# Mutating a minibinder against an AbrB family regulator

The target is an AbrB family transcriptional regulator from Thermoprotei, possibly a single domain of it.

Target sequence: MVSLKLSSVVKIDPKGRVTIPLFIRESMDISEGRYMVLIADVDKKEMILTPITTKNEELYEIRVELQDKPGALADLTKAFLDMKLDILISKCSTIKRGEIGECTMIVEPGNKEIKPEEIEKKISELPVIYMVSVKPVEKNF

Starting binder: EEEFTDEEKEEVYELNAMLYDLAPDLDEFIFIEEPNSVAVRLGKDQPLVRLSKDEAIKLYKELQ

Predicted structure:
């Protein structure tokens, strides 16, 4: 099935801003006030910009390296559910097939009492997890 | 329109992992959760596909 694909060349202004063209915003139902997450892969010089729904609460970026085996991500997402962390977006890649995968998640805690250090501790206790980093997401408007 | 229930949110979390496991060789797997839909990209150069609540739950049940 062929999906609608739109393209445009955009220019960064002196303040580091770009405009998402109107025809793209209309096609994607992106309206004023909608939040988006931007995930940059610096080494690949690529960015993903996608709409999200958030209550404008504190967001955390959780980066993990985990076993590249069936069930590893399921163990991780179950831990997020148990901690009541709402996953807004996850991006995963295989680093080394059959050995190591990498995921980056942006989450919104349903319980504001949980802290980044507690999240890191609980995730690091999972046997499938090799590395975890939890950082508050910088909001820039 | 209708948002995922708490039980359905658990199913969506499982769907995320099930889809990832089915495409372990693809780079840049992306899963996005909205209150009433999900979007998934199975890998680099694949389309981002949006599934309604009903479509996501149906897919979860088919993959079990």
């Amino acid at each position: 099935m062929v999906s609608l694909k739109l393209s445009s060349v955009v220019k960064i202004d002196p303040k580091g801003r770009v405009t998402i063209p109107l025809f793209i915003r209309e096609s994607m139902d992106i309206s004023e006030g909608r939040y988006m997450v931007l995930i940059a892969d610096v080494d690949k010089k690529e960015m993903i910009l996608t709409p999200i729904t958030t209550k404008n609460e504190e967001l955390y970026e959780i980066r993990v390296e985990l076993q590249d085996k069936p069930g590893a991500l399921a163990d991780l997402t179950k831990a997020f559910l148990d901690m009541k962390l709402d996953i807004l977006i996850s991006k995963c890649s295989t680093i080394k097939r059959g050995e190591i995968g990498e995921c980056t998640m942006i989450v919104e805690p349903g319980n504001k009492e949980i802290k980044p250090e507690e999240i890191e501790k609980k995730i690091s206790e999972l046997p499938v997890i090799y590395m975890v980093s939890v950082k508050p997401v910088e909001k820039n408007f | 329109e209708e948002e995922f229930t708490d039980e359905e949110k658990e199913e969506v979390y499982e769907l995320n992992a099930m889809l990832y496991d089915l495409a372990p060789d693809l780079d840049e797997f992306i899963f996005i959760e909205e209150p009433n839909s999900v979007a998934v990209r199975l890998g680099k150069d694949q389309p981002l596909v949006r599934l309604s609540k009903d479509e996501a739950i149906k897919l979860y049940k088919e993959l079990q």

All structures and binding effects here are computed, and only experiments could confirm them.

## 1. F31->Q and R41->L

Compared with the starting binder, the first baseline, the mutations F31->Q and R41->L made predicted binding far weaker. Binder F31, in the first strand, had paired its backbone with target S90, while R41, in the second strand, had only grazed target I48. The variant could not be placed reliably on the target. Glutamine can make the same backbone bonds, so the old contacts do not explain the loss.

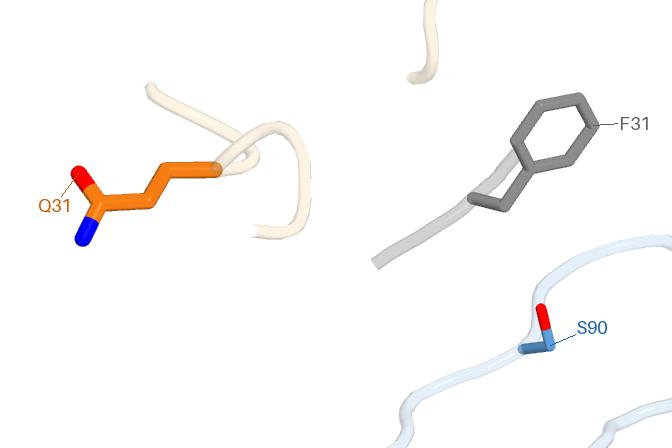
F31->Q near target S90, overlaid on the baseline pose, with the old side chain gray, the new one orange and target residues blue. Here and below, any dashes link polar atoms that lie close in one sampled model; the text goes by what most predictions agree on, which may be fewer bonds.

## 2. Y13->F and N16->A

The variant with Y13->F and N16->A, both in the binder's first helix, ranked worse. Y13 had rested against target T77, F80, L81 and I87 and hydrogen-bonded to the backbone of L85 and I87. Phenylalanine, lacking the hydroxyl, made no such bonds and touched only L81, D86 and I87. Alanine gave up N16's hydrogen bond to target S90, and binder D27 and E28 also lost bonds. Either mutation could have been responsible.

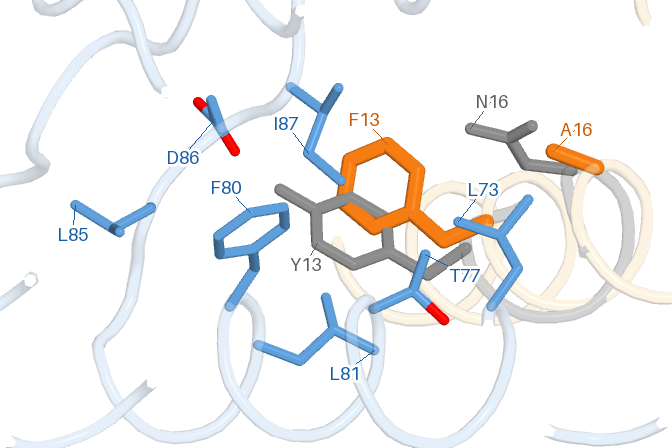
Y13->F and N16->A with target L73, T77, F80, L81, L85, D86 and I87.

## 3. Y20->M and D25->Y

Together, Y20->M and D25->Y gave a much poorer predicted binder. Y20, in the first helix, had lain against target L73 and C92, and D25, in the following loop, had formed a salt bridge with target R97. No dependable complex emerged. Flexible methionine may have filled the ring's space poorly, but the loop also changed in charge and shape.

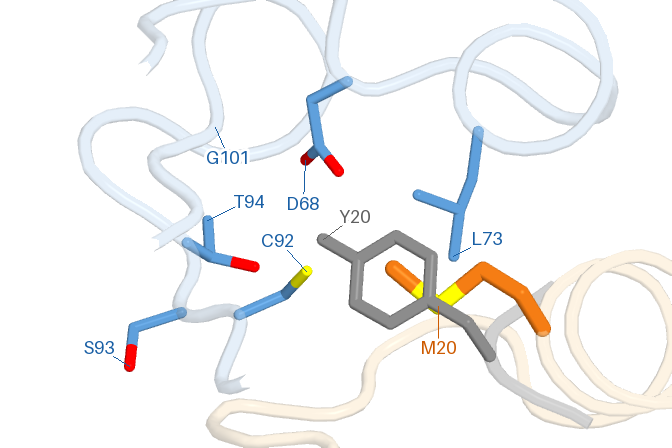
Y20->M with target D68, L73, C92, S93, T94 and G101.

## 4. A17->G and I30->E

A17->G with I30->E was predicted to be very harmful. The binder's A17 had fitted against target L73 and A74, and its I30 against target I89 and K91. The variant's position on the target was uncertain. Glycine removes a methyl group and tends to loosen helices, while glutamate puts charge where a hydrophobic strand residue had been, so both were plausible causes.

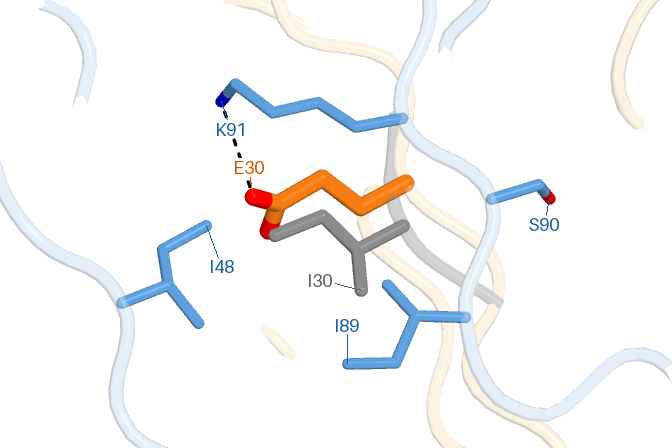
I30->E with target I48, I89, S90 and K91.

## 5. E28->F and I30->T

Predicted binding was weaker with E28->F and I30->T in the binder's first strand. E28 had formed salt bridges with target K44 and K91, despite the nearby acids D41 and E46, and its backbone had bonded to C92 and S93. Phenylalanine merely leaned against target K44. The smaller threonine kept I30's contact with target I89 but not K91. Lost charge pairing and thinner hydrophobic contact may both have counted.

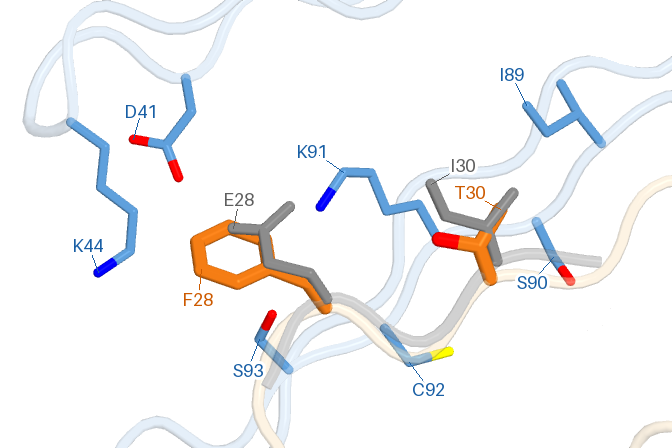
E28->F and I30->T with target D41, K44, I89, S90, K91, C92 and S93.

## 6. N16->G and E34->D

Combining N16->G with E34->D ranked far worse. Binder N16 had hydrogen-bonded to target S90, and E34, at the end of the first strand, had reached target R34 with a salt bridge and T53 with a hydrogen bond. No trustworthy arrangement was found. Glycine cannot replace the asparagine's side-chain bond, and aspartate, though still acidic, may have been too short.

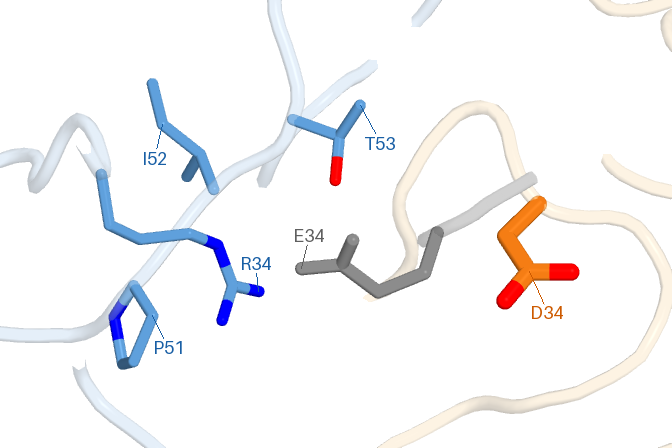
E34->D, overlaid on the baseline pose, with target R34, P51, I52 and T53.

## 7. Y13->W and N16->Y

Y13->W and N16->Y produced a poorer predicted binder. Tryptophan touched target F80, L81, D86 and I87 but lost T77 and the hydrogen bonds to the target backbone. The new Y16 still bonded to target S90 and added contact with L73 and T77. Binder F31 gained target I87, while binder I30 lost I89. The extra aromatic surface apparently did not make up for the lost interactions.

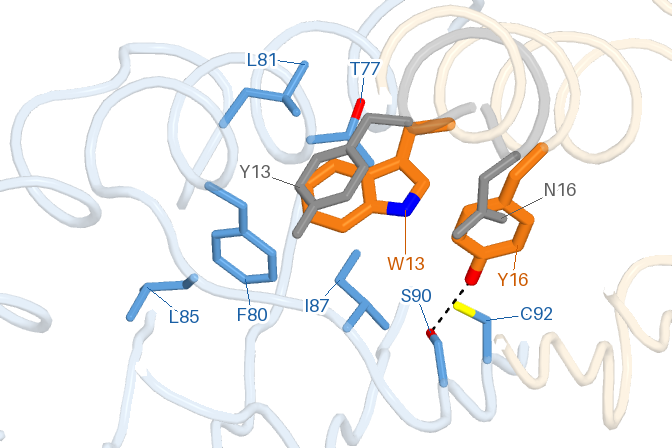
Y13->W and N16->Y with target T77, F80, L81, L85, I87, S90 and C92.

## 8. Y13->R and E28->L

With Y13->R and E28->L, predicted binding became much weaker, and the binding geometry was unresolved. Arginine would bring a charge to the largely hydrophobic target patch around F80, L81 and I87 that binder Y13 had covered. Leucine could not form E28's salt bridges with target K44 and K91. Either mismatch might have been enough.

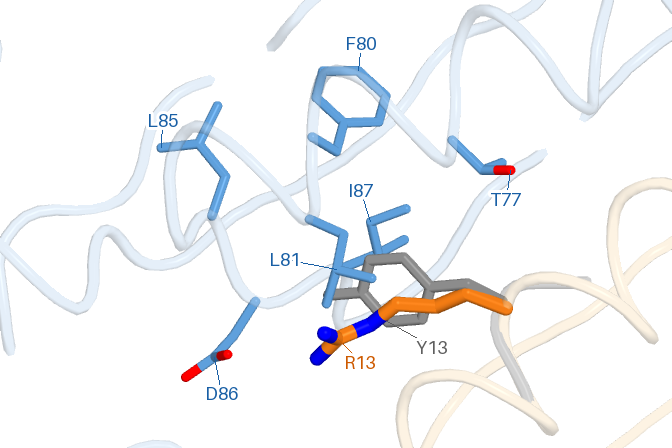
Y13->R, overlaid on the baseline pose, with target T77, F80, L81, L85, D86 and I87.

## 9. D27->E and R41->K

The charge-preserving pair D27->E and R41->K was predicted to be harmless, ranking about level with the baseline, which stayed in place. In the binder's loop, E27 lost the aspartate's salt bridge to target K44 but had a backbone hydrogen bond with S93. K41 made no lasting contact, where arginine had made little. Binder E28 also lost its backbone bonds to target C92 and S93, suggesting that this end of the strand tolerated some rearrangement.

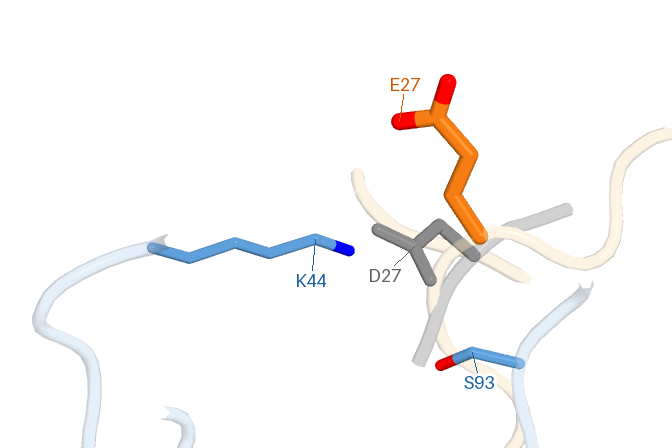
D27->E with target K44 and S93.

## 10. P24->G and L26->P

P24->G and L26->P, in the loop leading into the binder's first strand, ranked far better. Position 24 made no consistent target contact before or after. L26 had only brushed target T94, whereas P26 formed a backbone-to-backbone hydrogen bond with it. Binder D25 also gained a bond to T94, though it came near the like-charged target D68, and binder Y13 gained a backbone bond with T77.

Glycine frees a backbone and proline restricts it, so the pair probably reshaped the loop to suit the target. Both mutations were carried into the new baseline.

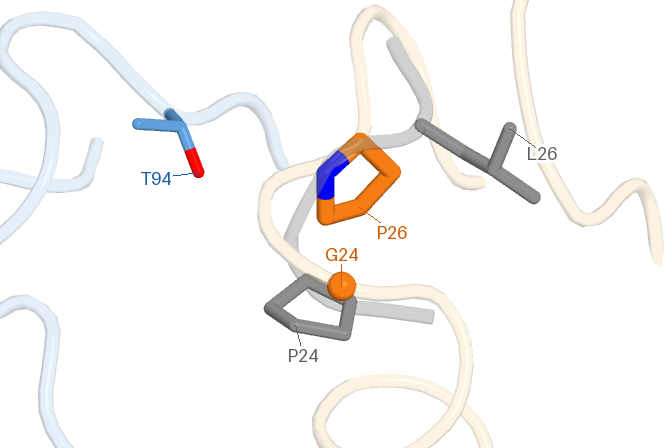
L26->P and P24->G with target T94.

## 11. A17->E and D25->S

Adding A17->E and D25->S to that baseline was predicted to be very harmful. E17 still touched target L73 and A74, but placed a carboxylate against nonpolar side chains, and nearby binder Y13 lost its contact with target F80 and its bond to T77. S25 gave up the salt bridge with target R97 while hydrogen-bonding to D68 and T94. Crowding and charge at position 17 were a plausible cause, though not an isolated one.

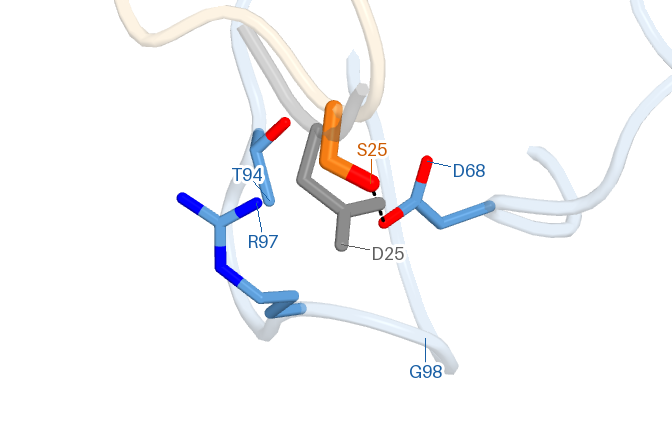
D25->S with target D68, T94, R97 and G98.

## 12. F31->Y and K44->R

F31->Y with binder K44->R made a far poorer predicted binder, with no convincing placement on the target. F31 had paired with target S90 through its backbone, and the binder's K44, in a loop, had made no regular contact. These contacts leave the result unexplained. Since both variants that put a more polar residue at position 31 fared badly, phenylalanine may have supported the binder's own fold.

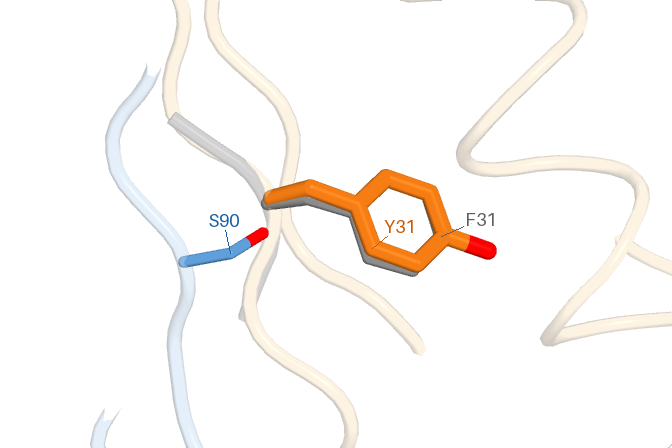
F31->Y, overlaid on the baseline pose, with target S90.

## 13. E14->D and P35->A

The mutations E14->D and P35->A ranked much worse and left the complex poorly defined. Binder E14, in the first helix, had not engaged the target consistently, while P35, just past the first strand, had touched target T53. Aspartate suits helices less well than glutamate, and alanine lacks proline's rigidity, so the cost may have been partly conformational.

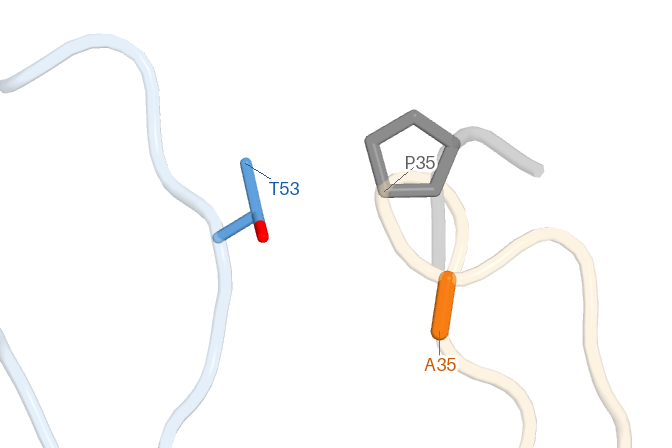
P35->A, overlaid on the baseline pose, with target T53.

## 14. F29->Y and I32->M

Predicted binding was far weaker after F29->Y and I32->M, and no reliable binding mode appeared. In the binder's first strand, F29 had paired its backbone with target C92, and I32 had pressed against target I89. The added hydroxyl may have been hard to accommodate, or losing the beta-branched isoleucine may have loosened the strand.

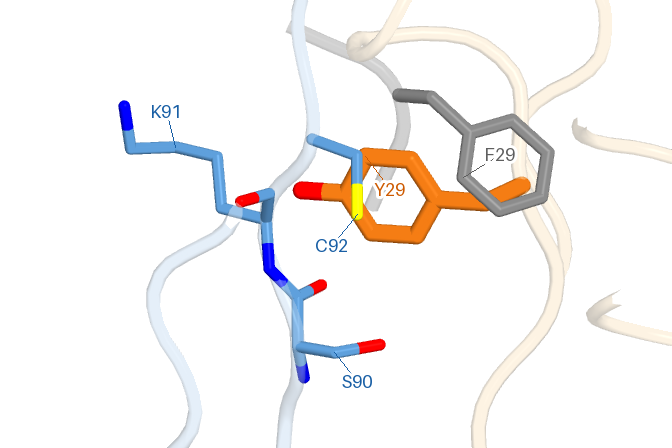
F29->Y, overlaid on the baseline pose, with target S90, K91 and C92.

## 15. Y13->H and D27->H

The double histidine variant, Y13->H and D27->H, was a much poorer predicted binder. The smaller ring at position 13 kept target L81 and I87 but lost T77, F80 and the tyrosine's hydrogen bonds. H27 only skimmed target K44, C92 and S93, without the aspartate's bond to S93, and binder D25 lost its bond to T94. The helix and loop both seemed to hold less closely.

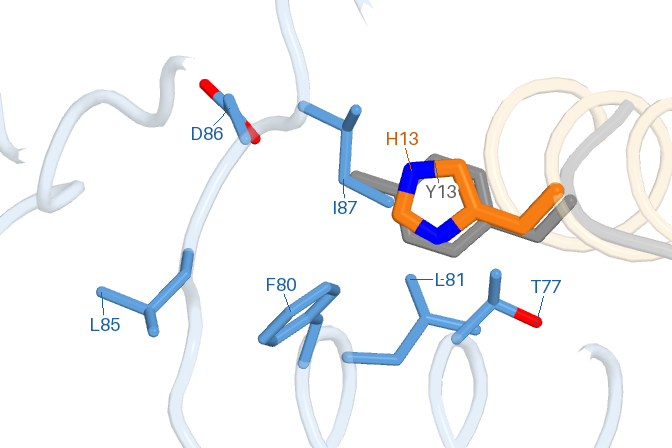
Y13->H with target T77, F80, L81, L85, D86 and I87.

## 16. Y13->D and K44->Q

Y13->D together with binder K44->Q ranked worse. Short, charged aspartate scarcely reached target T77 and I87, probably leaving the hydrophobic patch uncovered. The binder's Q44 made a new contact with the target's K44, but binder D25, D27 and E28 lost hydrogen bonds to target T94, S93 and C92, respectively. The contacts do not explain why this cost less than the histidine variant.

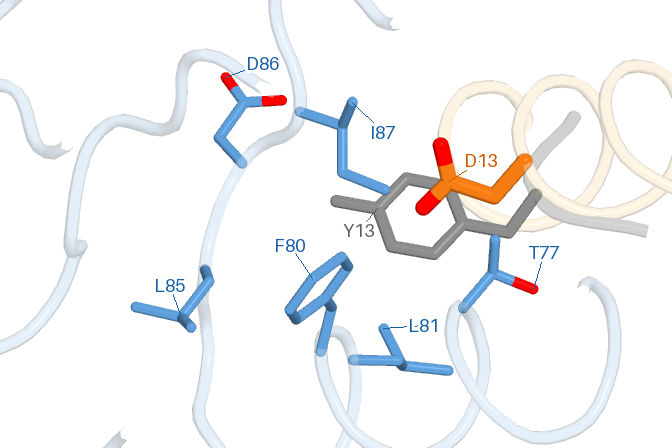
Y13->D with target T77, F80, L81, L85, D86 and I87.

## 17. D25->R and E33->I

D25->R and E33->I were predicted to be helpful. Binder D25 had paired with target R97 while lying close to the acidic D68. Arginine reversed this, forming a salt bridge with D68 at the price of like charge near R97. It also lay along target K69 and P70 and made backbone hydrogen bonds with T94 and R97. Binder G24 gained a backbone bond with R97, while P26 lost its bond to T94.

In the strand, I33 kept the backbone pairing with target L88 and added hydrophobic contact with I87. Either mutation could have supplied the gain, and both were kept.

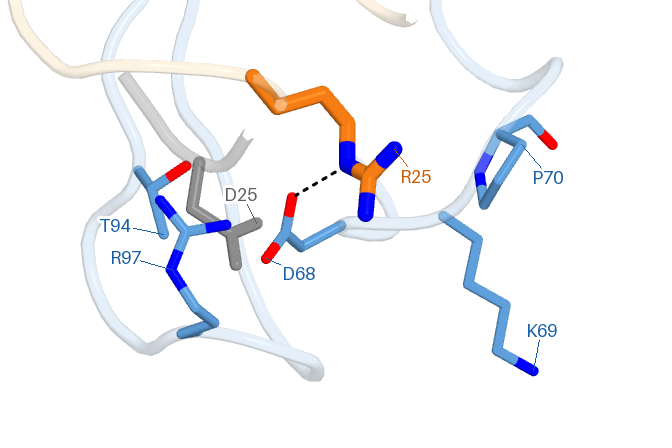
D25->R with target D68, K69, P70, T94 and R97.

## What the target wants from a binder

The best design carried P24->G, D25->R, L26->P and E33->I. It ranked far better than the starting binder, and its interface was predicted with confidence.

Final binder: EEEFTDEEKEEVYELNAMLYDLAGRPDEFIFIIEPNSVAVRLGKDQPLVRLSKDEAIKLYKELQ

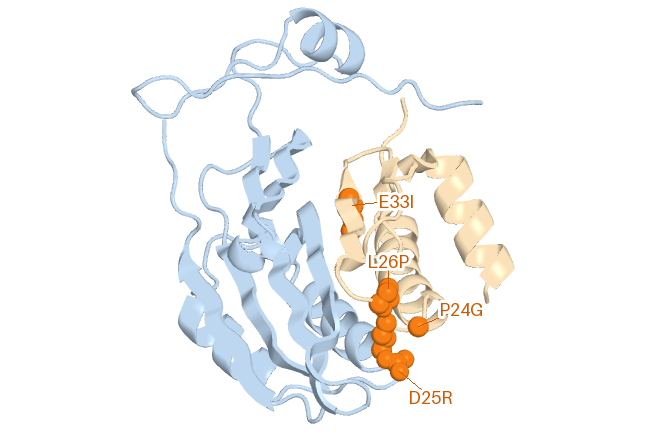
The final complex, with the target pale blue, the binder pale orange and side chains that differ from the start as orange spheres.

The predictions favored a binder strand running along target L88 to C92, paired through the backbones of binder F29, F31 and I33. Isoleucines at binder positions 30, 32 and 33 covered target I48, I89 and I87, and binder E28 offered an acid to target K44.

In the binder's helix, they favored tyrosine at 13, combining hydrophobic contact around target F80 and L81 with hydrogen bonds to the target backbone. Every variant replacing it ranked lower. Small A17 and aromatic Y20 fitted against target L73, and polar N16 bonded to S90. In the loop, the preferred combination was glycine at 24, proline at 26 and a long, basic side chain at 25 reaching target D68.

The predictions argued against glycine in the helix, charge at binder positions 13, 17 and 30, and more polar replacements for F29 and F31. Because mutations always came in pairs, each of these preferences remains an inference.